The target is a TonB C-terminal domain-containing protein from Flavobacteriaceae.

Target sequence: MNKKSVLQEVDTIINFTSVDASPTFNACKDIIDKEAKSNCFRTQLYKQVSVQLAKHRLVAKNPVDEMIQLEVIINSKGEIAIKKIESSSLIRENIIGLDSILNLSVKALPKIFPAIKRGIPVTTLYKLPIQIQVK

Starting binder: QFIAINLGNGIVIIGRNGQPYLFFADDEEELEEQLEEFEEEIEELEFEDEEEREEFRRFVRWFRRRLRERRRRR

All the structures and binding effects that follow are predicted by computer, and none has been measured in a lab.

The first mutant combines F2I and L7A in the binder's first strand, and predicted binding is weaker. Position 2 keeps its backbone hydrogen bond to target K135. L7, however, had nestled among target V49, S50, L53, L128 and I130, whereas alanine touches only Y46. Vacating that mostly hydrophobic patch is the likely cost, though the swaps are not tested separately.

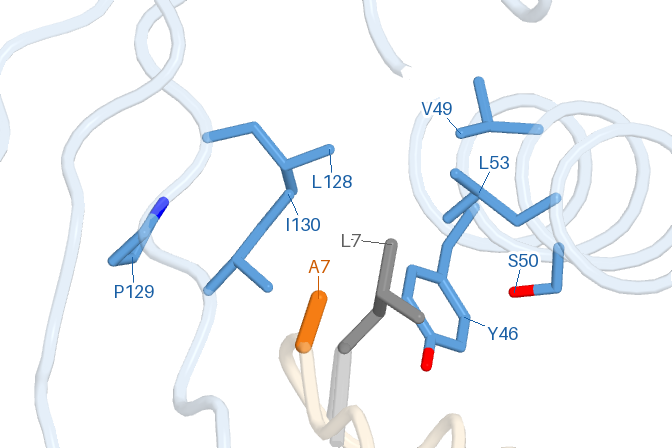
L7A beside target Y46, V49, S50, L53, L128, P129 and I130, with the old side chain gray, the new one orange and target residues blue. Throughout, dashed lines are the polar contacts of just the one model drawn; the discussion ignores those that don't recur across predictions.

Pairing Q1N with I11R makes predicted binding far weaker. Q1, at the binder's tip, had hydrogen-bonded to the backbone of target A60 and rested against A60 and V134, while I11, in the second strand, only grazed target S50. The mutant has no reliable modelled pose, so its contacts cannot tell us which swap is responsible.

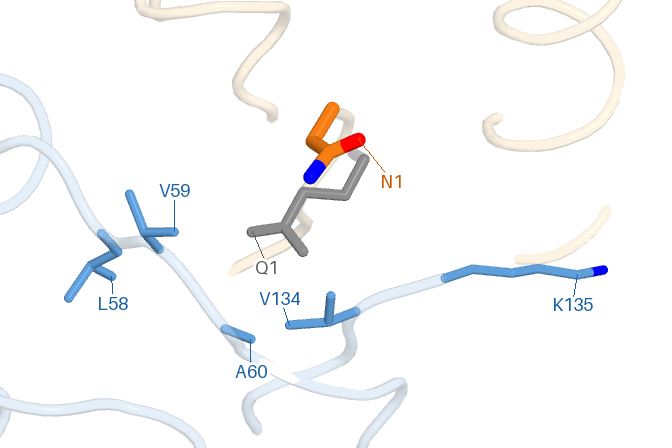
Q1N overlaid on the earlier design's pose, near target L58, V59, A60, V134 and K135.

With W62F and R66F in the binder's second helix, predicted binding is about the same. The smaller ring at 62 keeps target K135 but lets go of Q133, and position 66 trades a salt bridge with target D65 for contact with Q131. Either the changes offset each other or they matter little.

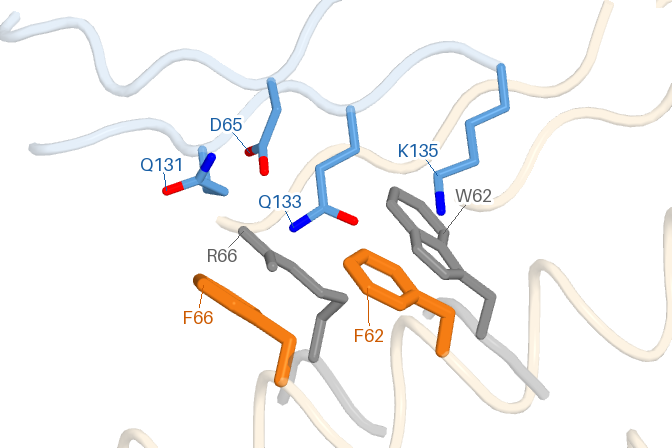
W62F and R66F with target D65, Q131, Q133 and K135.

Next come N6Q in the first strand and N17D in a loop. Predicted binding is stronger, and both swaps enter the running best. Position 6 keeps its backbone hydrogen bond to target Q131. N17 had no lasting contact, while D17 brushes target R57. A negative charge near that arginine could help, but neither swap can be credited alone.

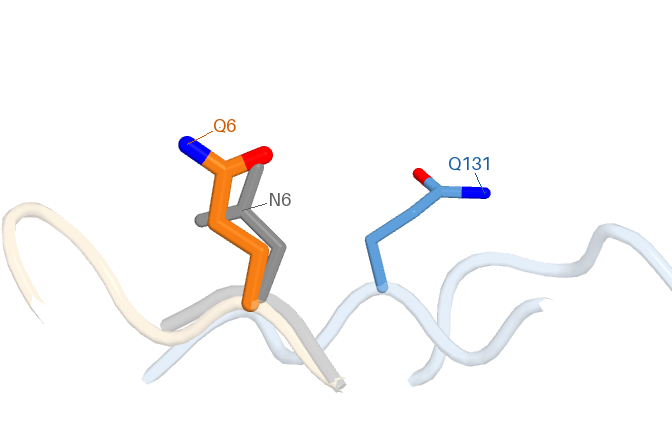
N6Q next to target Q131.

Q6F, made on this new running best, weakens predicted binding. The backbone bond to target Q131 survives, but the ring finds no new partner, and the neighboring binder L7 loses touch with target S50. A bulky aromatic here may slightly disturb how the strand sits.

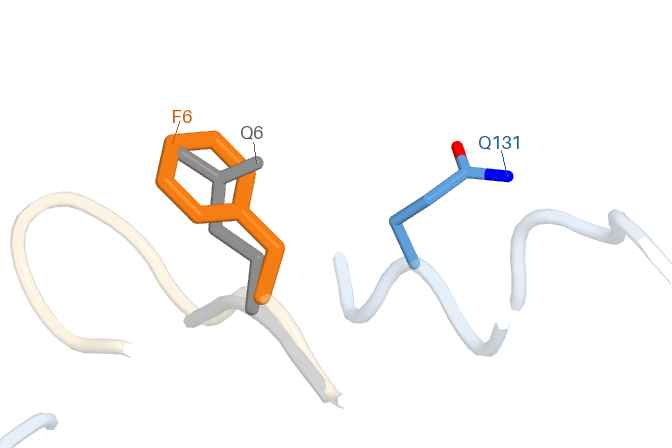
Q6F next to target Q131.

Predicted binding is weaker with F24W in the third strand and F59L in the second helix. The larger ring at 24 keeps target K47 and exchanges S50 for T43, while leucine at 59 still meets target K135. Binder I3 gains target V59, but binder Q1 loses its hold on A60 and binder F63 leaves Q133. These scattered changes suggest a small shift in seating that could come from either swap.

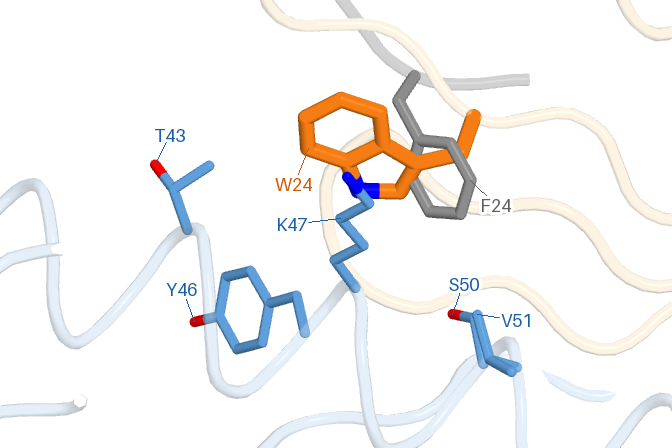
F24W with target T43, Y46, K47, S50 and V51.

R66F on its own leaves predicted binding essentially unchanged. The salt bridge to target D65 gives way to a ring lying against Q131 and Q133, and binder I5 picks up target I132. The charge pair appears dispensable, but the running best keeps its arginine.

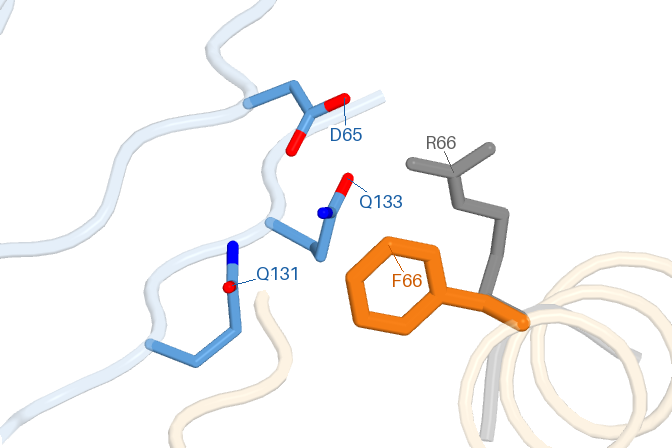
R66F with target D65, Q131 and Q133.

L22M, in the third strand, makes no real difference to predicted binding. Leucine lay against S50 and A54 on the target's helix. Methionine reaches V51 instead, and binder V12 slips off A54. The more flexible hydrophobic side chain seems to rearrange the fit without improving it.

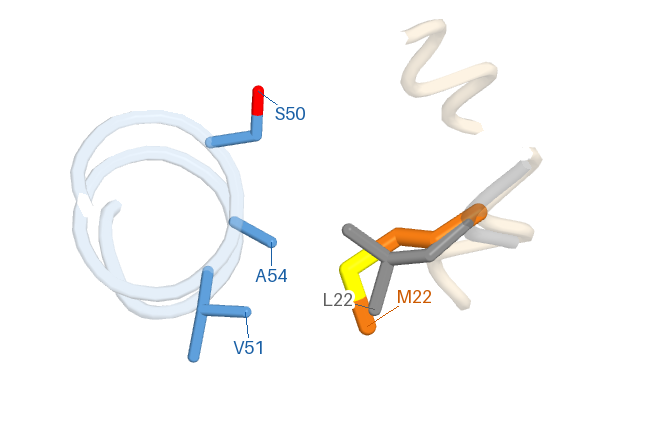
L22M with target S50, V51 and A54.

Predicted binding also holds steady with R70Y. This position in the second helix moves from target Q131 to M67, while binder L22 loses target S50. Tyrosine against methionine is a reasonable pairing, but here it apparently only replaces what is given up.

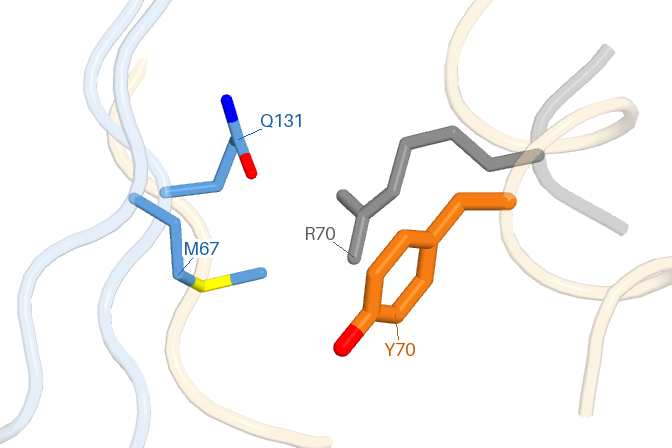
R70Y with target M67 and Q131.

A mutant with A4H and L7R, both in the first strand, has far weaker predicted binding. A4 had bonded through its backbone to target Q133, and L7 had sat among target Y46, V49, S50, L53, L128 and I130. No trustworthy pose emerges afterward. Pushing a charged arginine into that greasy patch is a plausible cause, although the histidine may contribute. Both mutants that remove L7 have fared worse.

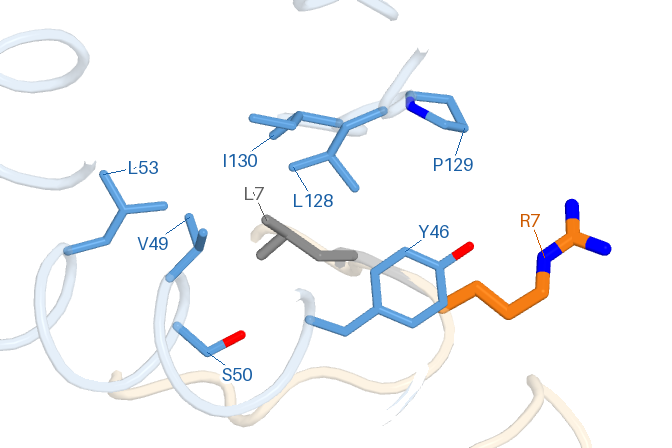
L7R overlaid on the earlier design's pose, among target Y46, V49, S50, L53, L128, P129 and I130.

For I3E, also in the first strand, predicted binding is weaker. Isoleucine touched both L58 and V134 of the target. Glutamate retains L58, hydrogen-bonds to its backbone and forms a salt bridge with R57, but V134 is lost, as is binder L22's contact with target S50. The new polar bonds look attractive, yet they probably cannot repay the lost hydrophobic contact and the cost of pulling a charge away from water.

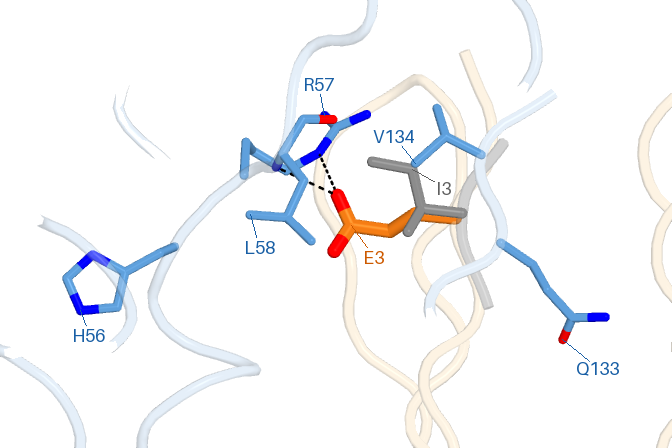
I3E with target H56, R57, L58, Q133 and V134.

Q1N by itself strengthens predicted binding and joins the running best. The shorter amide keeps the hydrogen bond to target A60's backbone, adds another to K61's, and lies against V134 and K135. Binder I3 gains target V59 and A60, and binder I14 gains L58, although F24 loses S50. Asparagine seems to draw this end of the binder closer to the target's loop. That points to I11R as the trouble in the earlier pair, with the caveat that the background has since changed.

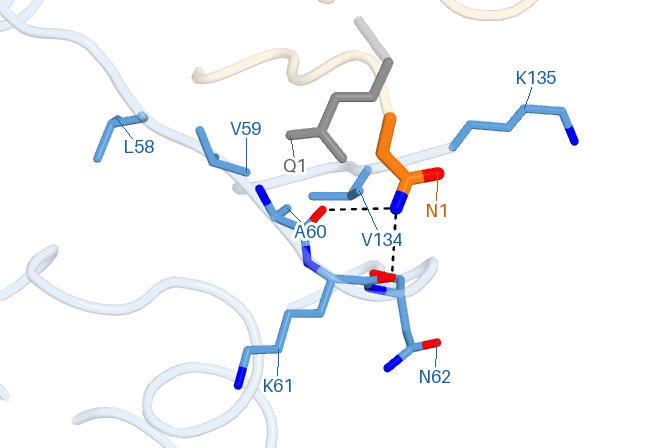
Q1N with target L58, V59, A60, K61, N62, V134 and K135.

Changing the binder's last residue, R74Q, has no appreciable effect on predicted binding. Neither side chain makes lasting contact with the target, so the charge at this position probably matters little.

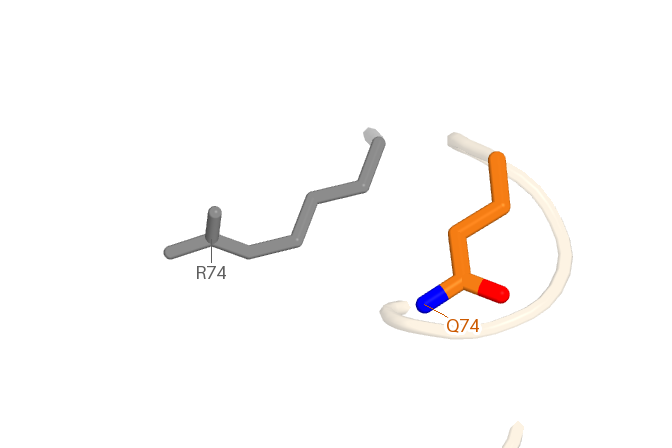
R74Q, with no target residue close enough to be drawn.

A4M gives weaker predicted binding. The backbone bond to target Q133 remains, methionine adds side-chain contact with it, and binder L7 gains target Y46. But binder D17 loses a backbone hydrogen bond to target R57, and binder W62 comes away from K135. The extra bulk may crowd the spot where the binder's strand and helix both meet the target.

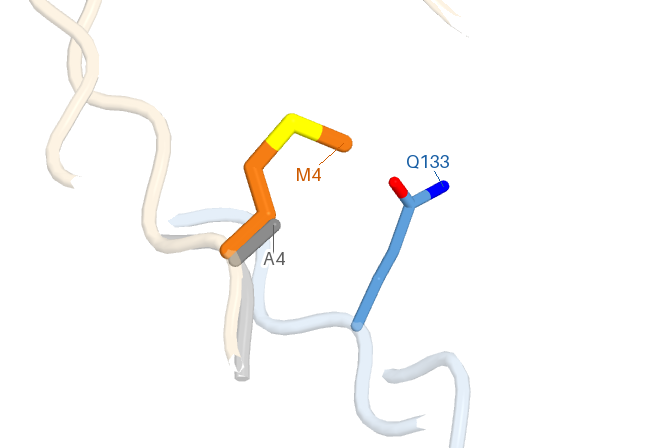
A4M next to target Q133.

With R66I, predicted binding stays about where it was. The salt bridge to target D65 disappears, and isoleucine makes no steady contact in its place. This is clearer evidence than R66F that the bridge contributes little, perhaps because water competes well for such charges.

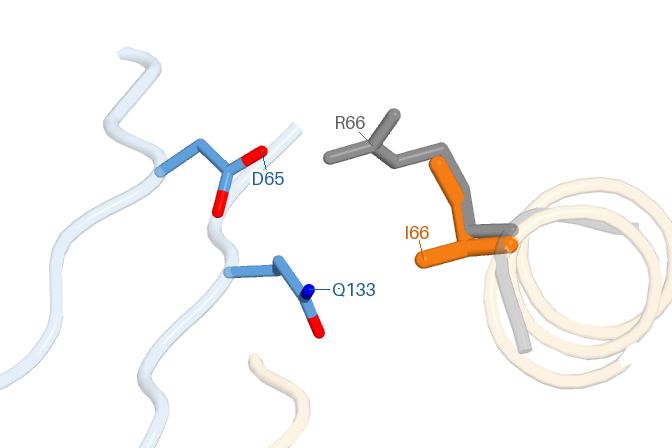
R66I with target D65 and Q133.

Predicted binding weakens with F59Q in the second helix. Phenylalanine rested against target K135, which glutamine only skims. Binder F2 gains contact with that lysine, but binder N1 loses it, along with its hydrogen bond to target K61. The ring probably offers a good surface for lysine's long carbon chain and helps steady the binder's tip. The earlier mutant containing F59L also fared worse.

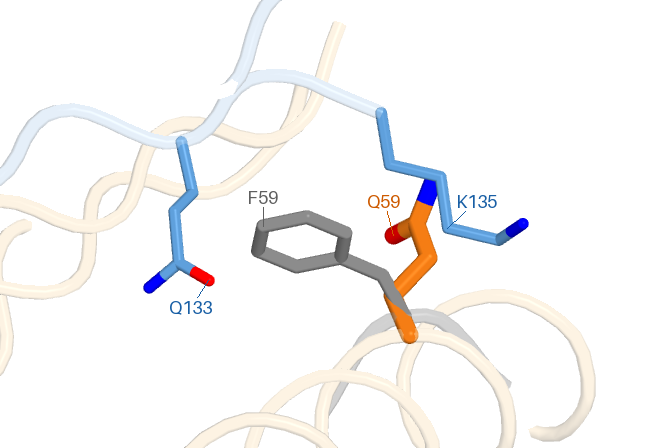
F59Q with target Q133 and K135.

F2E, in the first strand, is roughly neutral for predicted binding. The backbone bond from position 2 to target K135 goes, leaving only faint contact with Q133, V134 and K135. Binder N1 stops resting against K135 and exchanges its hydrogen bonds to target A60 and K61 for one to K135's backbone. The contacts do not explain why so much rearrangement costs so little.

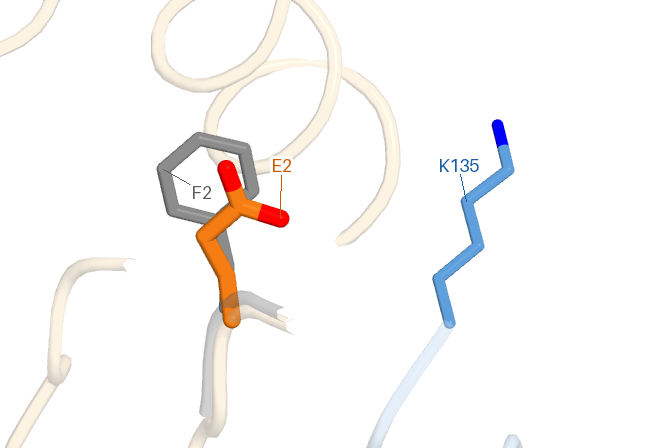
F2E next to target K135.

L22P makes predicted binding stronger, and the running best takes it on. In the preceding design, leucine touched target S50 and V51, whereas proline sits against A54. This is surprising, since proline lacks a backbone NH and often disrupts strands. Its compact, rigid ring may suit the surface at A54 better than leucine or methionine does, but the contacts alone do not establish that.

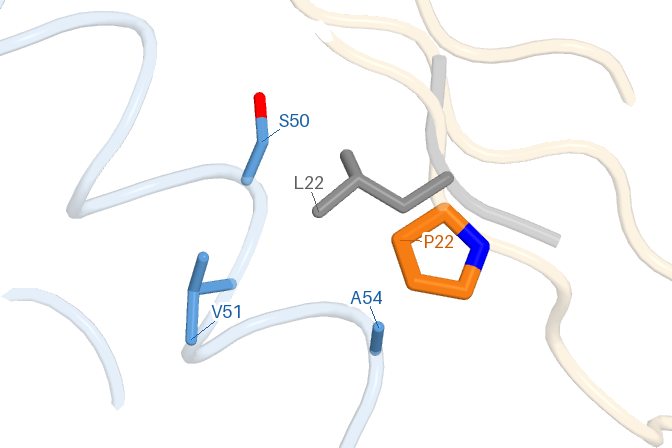
L22P with target S50, V51 and A54.

Together, the first-strand swaps F2L and I5V leave predicted binding far weaker. Position 2 keeps its backbone bond to target K135. I5 had lightly touched target L53, L58, I130 and Q131, while valine settles against L53 alone. A shorter side chain might leave a gap between those residues, but these modest contact changes do not account for so large a drop, and neither swap is isolated.

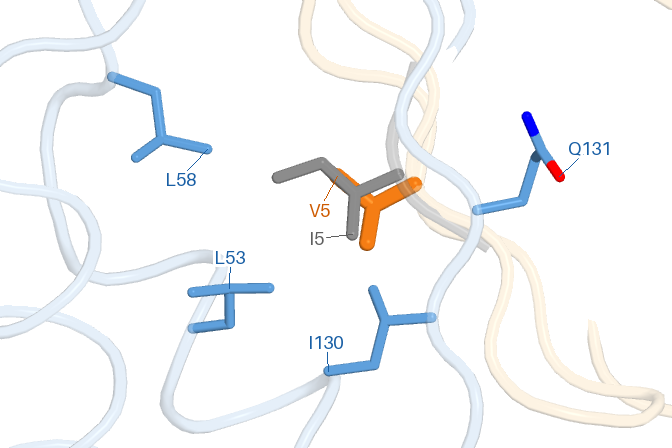
I5V with target L53, L58, I130 and Q131.

The best design overall carries Q1N, N6Q, N17D and L22P. Its modelled interface is confident, and its predicted binding is far stronger than the starting binder's.

Final binder: NFIAIQLGNGIVIIGRDGQPYPFFADDEEELEEQLEEFEEEIEELEFEDEEEREEFRRFVRWFRRRLRERRRRR

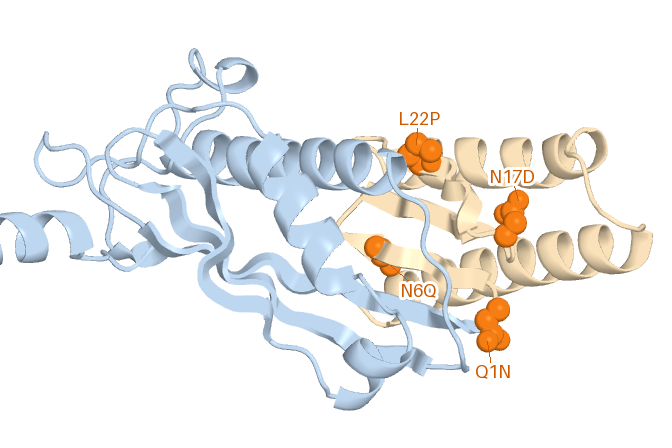
The final complex, with the target pale blue, the binder pale orange and side chains that differ from the start shown as orange spheres.

For this target, the predictions favor a binder strand that pairs with the target's own, with binder positions 2, 4 and 6 bonding backbone to backbone with target K135, Q133 and Q131. Alanine is preferred to methionine at 4, and glutamine to phenylalanine at 6. The alternating positions supply hydrophobic side chains: isoleucine at 3 against target L58 and V134, and leucine at 7 against L53, L128 and I130. Isoleucine at 5 is worth keeping, though that evidence comes from a double mutant.

Around this strand, the predictions favor a short amide at binder position 1 to reach the backbone of target A60 and K61, proline at 22 against A54, and phenylalanine at 59 against K135. In the final model, binder D17, G18 and Q19 also hydrogen-bond to the target's loop at R57 and L58, while binder F24 rests on T43 and K47. Binder positions 66, 70 and 74 tolerate the swaps tried without a predicted gain.

The predictions argue against a charge at binder position 3, bulk at 4 or 6, and a polar side chain at 59. On the less direct evidence of paired swaps, they also discourage shrinking or charging position 7 and placing arginine at 11.